# Substitutions in an antibody Fv against a glutaredoxin domain-containing protein

The target is a glutaredoxin domain-containing protein from Bacillota.

Target sequence: MVTFYGSHICGGCREAKELFAQKGFSDFQFVEITESTDNLRAFLQLRDHREELRQAREAGMIGIPCFVREDGSITLEAADVLKEAGLGC

Starting Fv, with the heavy chain (HC) and light chain (LC) each numbered sequentially: VH: EVQLVESGGGLVQPGRSLRLSCTASGFKFSYHNMDWVRQAPGKGLEWVAEIYPKYRGGHTEYAESVKGRFTISRDDSKSIVYLQMNSLRTEDTALYYCTREQIDYGFALQRAGMDVWGKGTTVTVSS VL: DIQMTQSPSSVSASVGDRVTITCRASQSIVSYLNWYQQKPGKAPKLLIYKASNLQSGVPSRFSGSGSGTDFTLTISSLQPEDFASYFCQQDVFTPFTFGGGTKVEME

All structures and outcomes here are computed predictions, not measurements.

## 1. HC R56Q

With HC R56Q, the antibody is predicted to bind more strongly than the starting design, our first baseline. In CDR-H2, the arginine forms a salt bridge with target E77, whereas glutamine makes no lasting contact. The contacts do not explain the gain. This candidate becomes the baseline.

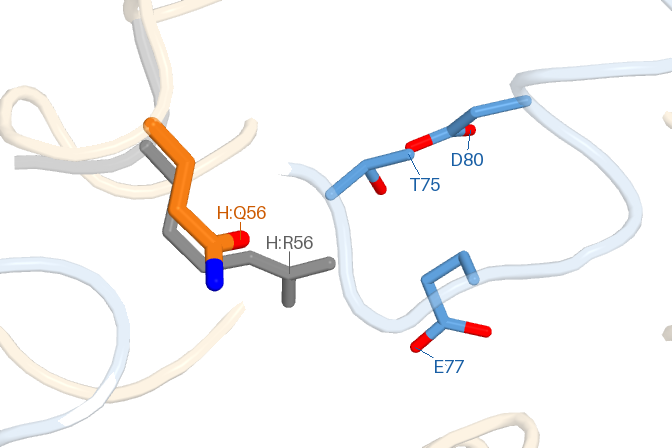
HC R56Q near target T75, E77 and D80, with the old side chain gray, the new one orange and target residues blue. Dashes in these pictures mark polar contacts in a single prediction; the text follows the consensus of the predictions, so the two can differ.

## 2. HC Y105Q

Against the baseline, HC Y105Q is predicted to be about equivalent. The CDR-H3 tyrosine rests against target A59 and M61, which glutamine only grazes. The ring's packing therefore seems dispensable here. The baseline keeps tyrosine.

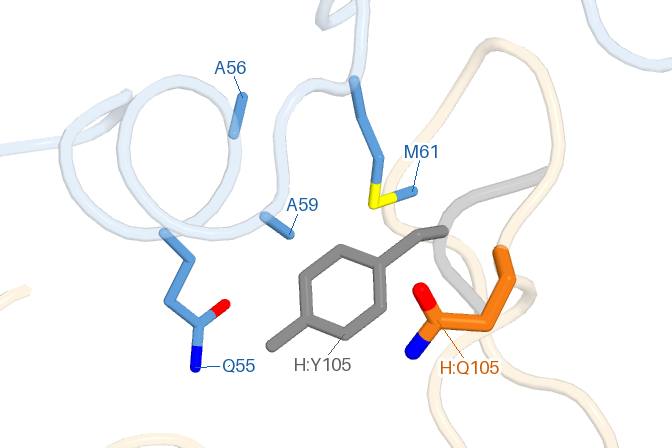
HC Y105Q beside target Q55, A56, A59 and M61.

## 3. HC Y52H

HC Y52H leaves the predicted stability of the complex essentially unchanged. The CDR-H2 tyrosine lies against target D80 and hydrogen-bonds to it, while histidine has no steady partner. Elsewhere, HC Y31 loses hydrogen bonds to target R54 and Q55, and LC F93 gains packing with target K83, perhaps in partial compensation. The substitution is not kept.

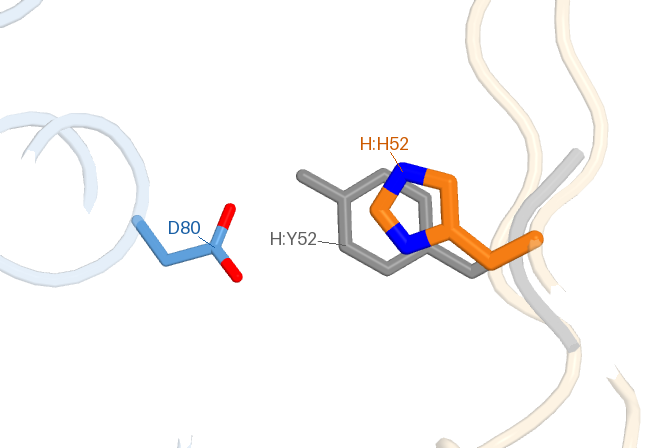
HC Y52H beside target D80.

## 4. HC R111H

The HC R111H candidate is predicted to bind far more weakly than the baseline. This CDR-H3 arginine hydrogen-bonds through its backbone to target E77. With histidine, the antibody cannot be placed reliably, so there are no new contacts to read. A shorter, mostly neutral side chain may suit this acidic patch poorly. Arginine stays.

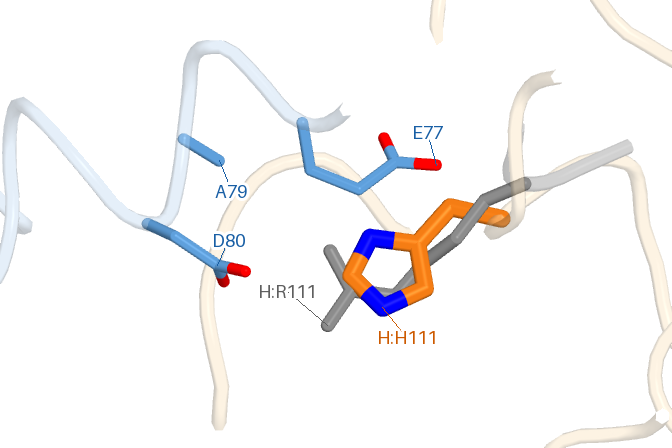
HC R111H with target E77, A79 and D80.

## 5. HC A108G

Compared with the baseline, HC A108G fares better in the prediction. Alanine in CDR-H3 touches target P65; glycine instead forms a backbone-to-backbone hydrogen bond with target I64. Its neighbour HC F107 gains similar bonds to target I62 and G63 and packs against target I64, although HC Y31 loses its backbone bond to target Q55.

Removing the methyl group plausibly gives the loop the room or flexibility to pair with the target's main chain. Glycine is carried forward.

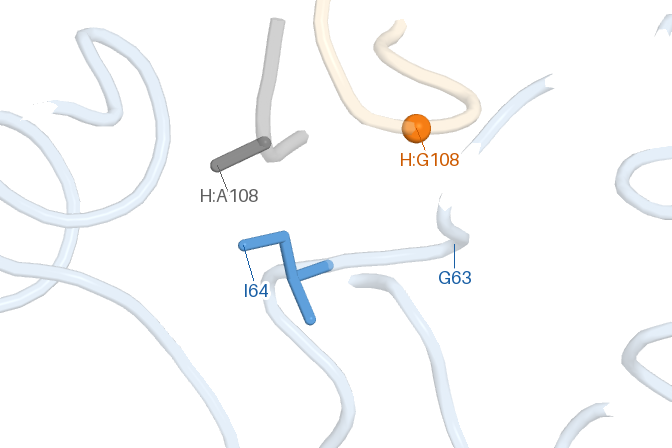
HC A108G near target G63 and I64, with the old binder laid onto the new pose.

## 6. HC Y55F

The modelled outcome of HC Y55F is a complex about as stable as before. The CDR-H2 tyrosine contacts target E51 and E52 and hydrogen-bonds to target Q55. Phenylalanine, lacking the hydroxyl, retains only the E52 contact, which suggests that the lost interactions add little overall. The baseline stands.

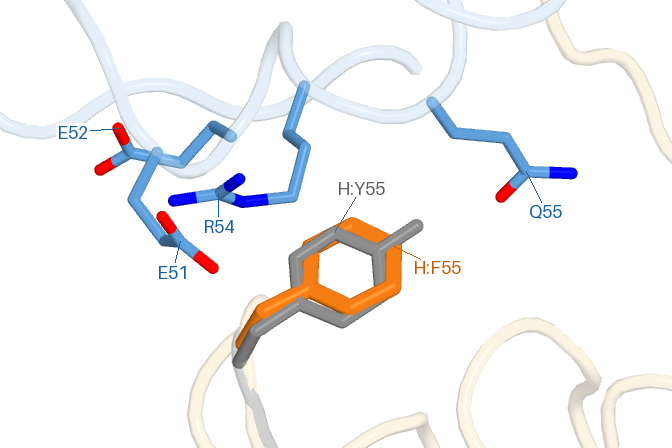
HC Y55F beside target E51, E52, R54 and Q55.

## 7. HC Y31L

With HC Y31L, predicted binding is weaker than the baseline's. Both side chains at this CDR-H1 position lean on target Q55, but only tyrosine hydrogen-bonds to target E58. The cost could come from losing that bond or the flat aromatic ring, and this candidate alone cannot separate the two. Tyrosine is retained.

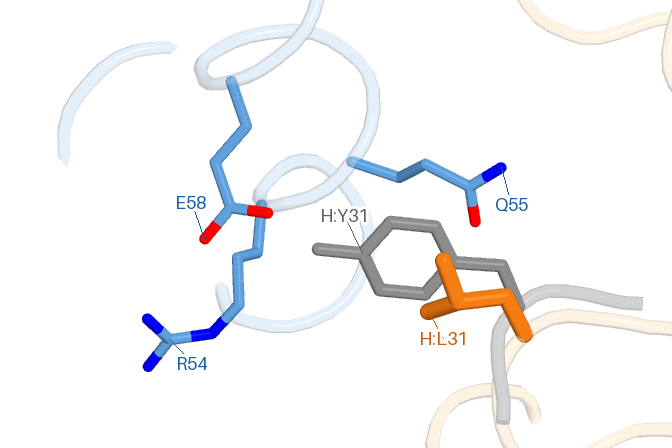
HC Y31L beside target R54, Q55 and E58.

## 8. LC K50N

LC K50N comes out roughly level with the baseline in the prediction. In CDR-L2, lysine's salt bridge with target E15 gives way to a hydrogen bond from asparagine. A neutral polar partner appears sufficient for this glutamate. The baseline does not change.

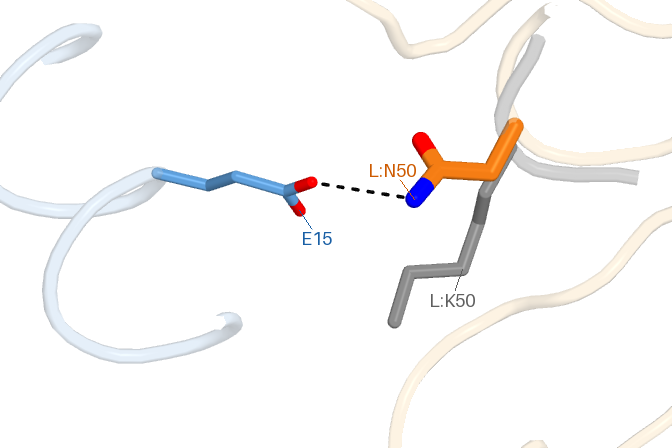
LC K50N beside target E15.

## 9. LC V30R

LC V30R is predicted to destabilize the complex severely. The CDR-L1 valine nestles against E15, E18 and L19 on a target helix, and the arginine variant yields no trustworthy pose. Despite the nearby glutamates, a long, charged side chain probably cannot fit where a compact hydrophobic one sits. Valine stays.

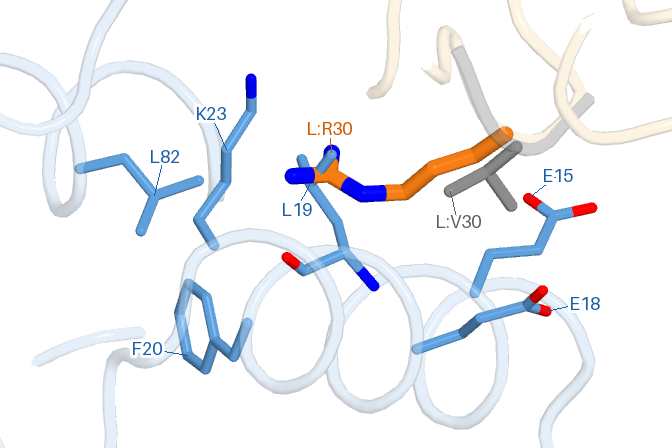
LC V30R laid onto the earlier design's pose, near target E15, E18, L19 and K23.

## 10. HC R111K

The HC R111K candidate is expected to bind about as strongly as the baseline. In the current model, arginine forms a salt bridge with target E77, and lysine preserves it. HC Y52 shifts its hydrogen bond from target D80 to E77, and LC I2 gains contact with target C89.

Read alongside the histidine result, this suggests that the position needs a long, positively charged side chain. The baseline keeps arginine.

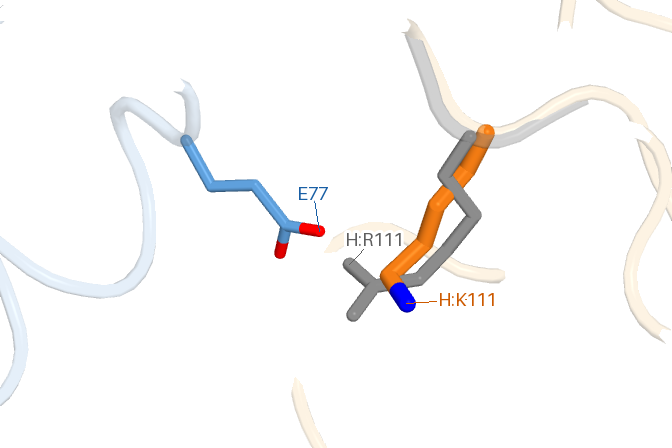
HC R111K beside target E77.

## 11. HC Y105M

Set against the baseline, HC Y105M is a predicted near tie. Methionine keeps tyrosine's contact with target M61 but not with target A59. Meanwhile, HC L109 reaches target M61 and LC I2 meets target C89. As with glutamine, a flexible side chain seems an adequate stand-in for the ring. It is not adopted.

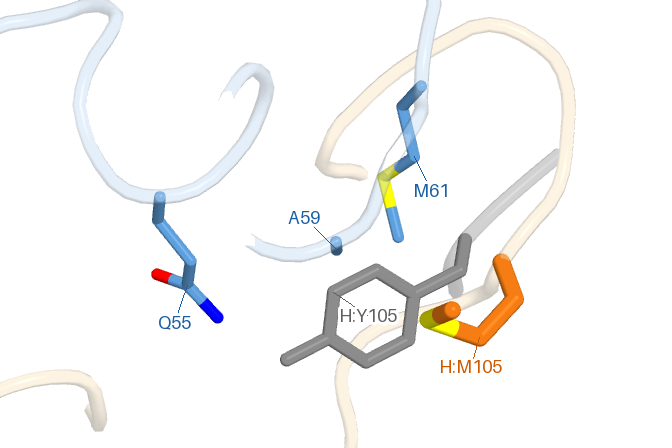
HC Y105M beside target Q55, A59 and M61.

## 12. HC Y55A

The computed outcome of HC Y55A is a more stable complex. Alanine scarcely reaches target E51 and E52 and gives up tyrosine's hydrogen bond to target Q55. Next door, however, HC Q56 gains a hydrogen bond to the backbone of target E52.

Since phenylalanine makes little difference, the benefit probably comes from removing the ring, which may let CDR-H2 settle against the helix. This candidate becomes the baseline.

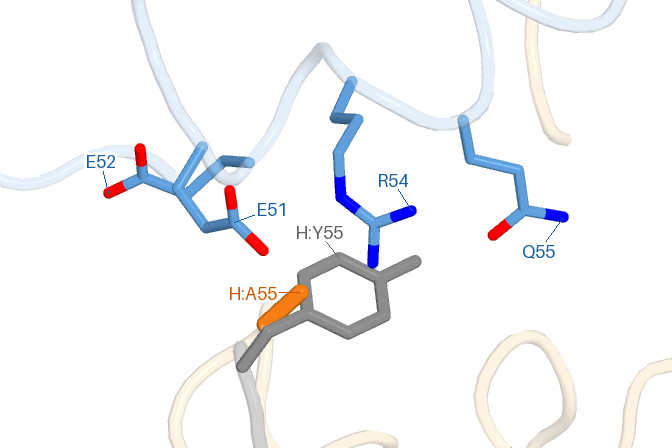
HC Y55A beside target E51, E52, R54 and Q55.

## 13. HC Y105W

With HC Y105W, the antibody is predicted to bind more weakly than the baseline. Tryptophan still covers target A59 and M61, and HC A55 gains contact with target E51, but the hydrogen bond that tyrosine now makes to target Q55 disappears. Given that glutamine and methionine are tolerated on earlier baselines, the indole's bulk may matter as much as the lost bond. Tyrosine stays.

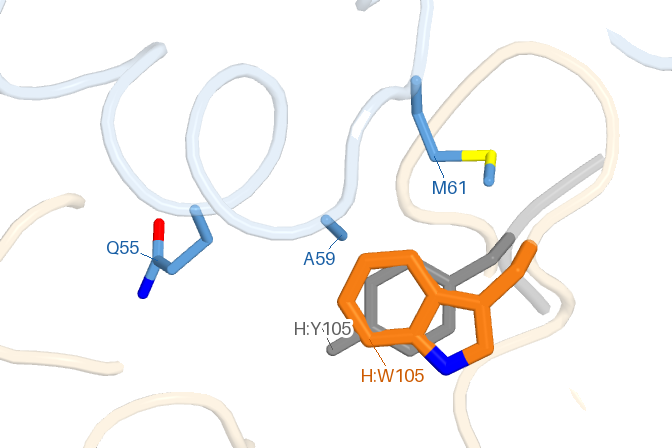
HC Y105W beside target Q55, A59 and M61.

## 14. HC F107Y

Relative to the baseline, HC F107Y is predicted to be worse. The CDR-H3 phenylalanine sits among target I9, C10, I62 and I64, with its backbone bonded to that of target I62, G63 and I64. Tyrosine merely brushes target G12. HC G108 also loses its bond to target I64, amid packing changes elsewhere.

The added hydroxyl probably cannot be accommodated in this hydrophobic site and displaces the loop. Phenylalanine is retained.

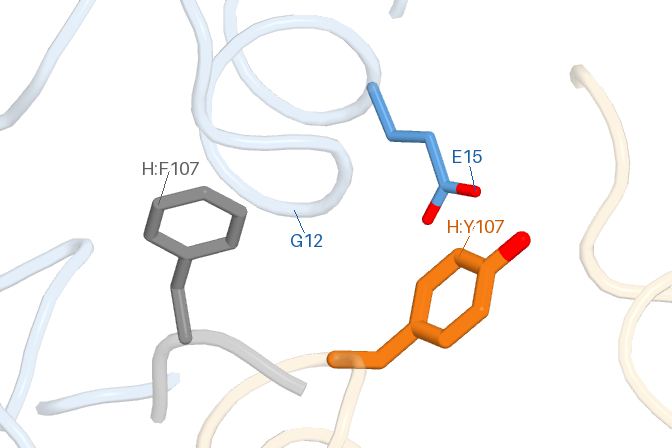
HC F107Y near target G12 and E15, with the old binder laid onto the new pose.

## 15. HC Y52R

HC Y52R is predicted to stabilize the complex. Tyrosine's hydrogen bond and packing with target D80 are replaced by a salt bridge. Arginine offers both reach and a dependable positive charge, which may be why it helps where histidine does not. The substitution joins the baseline.

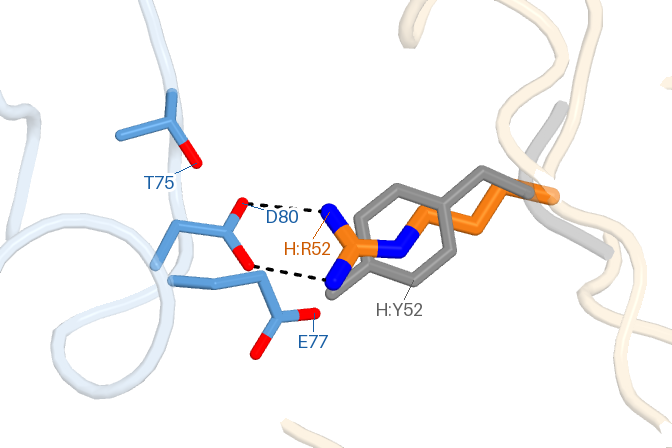
HC Y52R beside target T75, E77 and D80.

## 16. HC G108L

The HC G108L candidate has much weaker predicted binding than the baseline. Leucine packs against target A56 and M61 but forfeits glycine's backbone bond to target I64. HC F107 loses its backbone bonds to target I62 and G63 and moves against target G11 and G12.

Glycine thus outperforms both alanine and leucine, suggesting that a side chain here obstructs main-chain pairing. Glycine stays.

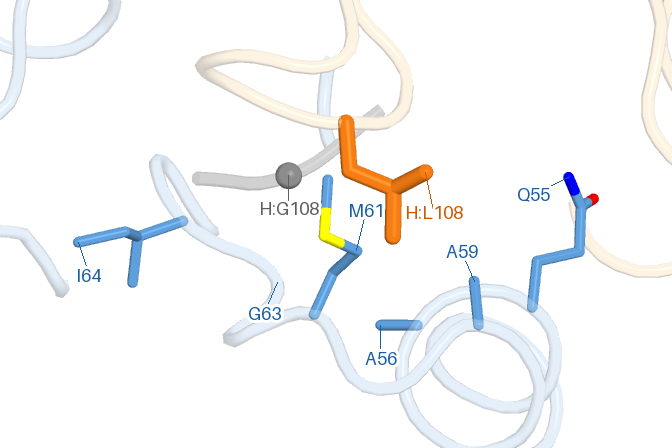
HC G108L among target A56, M61, G63 and I64.

## 17. HC L109M

HC L109M and the baseline are about equivalent in the prediction. Leucine in CDR-H3 touches target Q55 and L76, while methionine touches only Q55. The two are similar in size and hydrophobicity, which may explain the tolerance. The baseline keeps leucine.

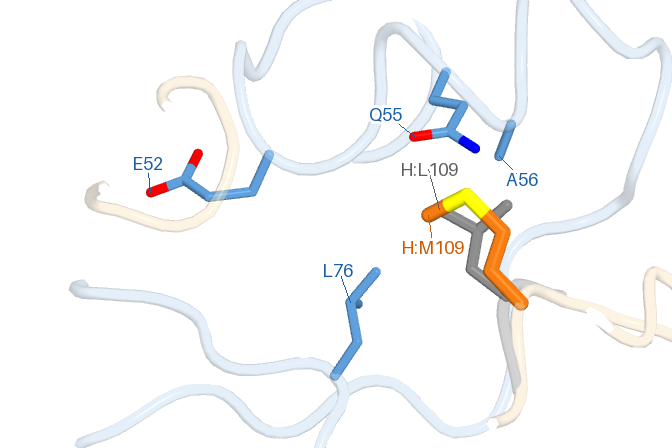
HC L109M among target E52, Q55, A56 and L76.

## 18. HC Y31F

HC Y31F leaves modelled stability much as it is. Phenylalanine loses the hydrogen bond to target E58, but lies against target Q55 and E58 and bonds to Q55 through its backbone. HC Y105 loses its bond to target Q55, and HC L109 its contact with target L76.

Because leucine fares worse at this position, the ring appears to matter more than the hydroxyl. The baseline stands.

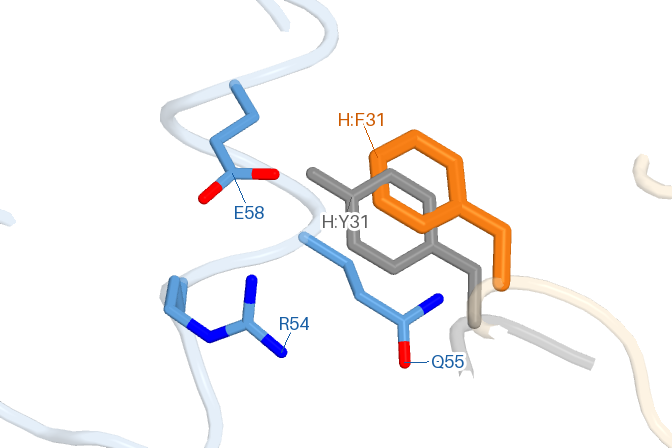
HC Y31F beside target R54, Q55 and E58.

## The resulting design

The best design combines HC Y52R, Y55A, R56Q and A108G with an unchanged LC. It is predicted to bind far better than the start, and its interface is modelled with confidence.

Final sequences: VH: EVQLVESGGGLVQPGRSLRLSCTASGFKFSYHNMDWVRQAPGKGLEWVAEIRPKAQGGHTEYAESVKGRFTISRDDSKSIVYLQMNSLRTEDTALYYCTREQIDYGFGLQRAGMDVWGKGTTVTVSS VL: DIQMTQSPSSVSASVGDRVTITCRASQSIVSYLNWYQQKPGKAPKLLIYKASNLQSGVPSRFSGSGSGTDFTLTISSLQPEDFASYFCQQDVFTPFTFGGGTKVEME

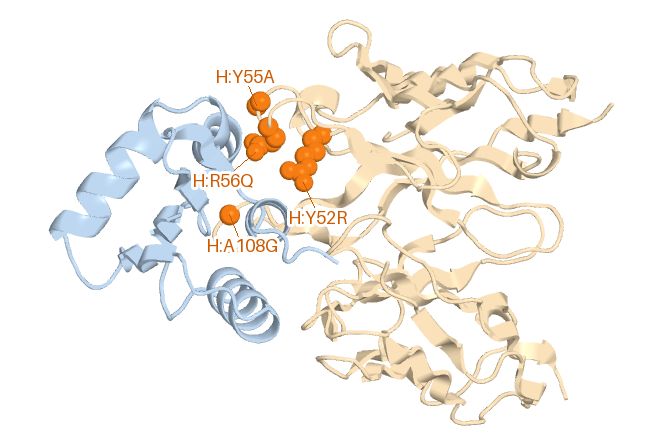
The final complex, with the target pale blue, the binder pale orange and the side chains that differ from the start as orange spheres.

## What this target wants from a binder

The predictions favor a CDR-H3 that pairs with the backbone of target I62 to I64, using phenylalanine at HC 107 and glycine at HC 108. They also favor long, positive side chains at particular acidic sites: arginine at HC 52 for target D80, and arginine or lysine at HC 111 for target E77. Charge does not help everywhere, since glutamine is preferred to arginine at HC 56 and asparagine matches lysine at LC 50.

Along target E51 to A59, the models prefer a small residue at HC 55 and an aromatic ring at HC 31, while HC 105 and HC 109 allow some variation. Compact LC V30 suits the helix around target L19. LC V92 and LC F93 add hydrophobic packing, and HC E61 forms a salt bridge with target K83, though no candidate tests these positions.

The largest predicted penalties argue against leucine at HC 108, histidine at HC 111 and arginine at LC 30. Smaller but clear ones argue against tyrosine at HC 107, tryptophan at HC 105 and leucine at HC 31.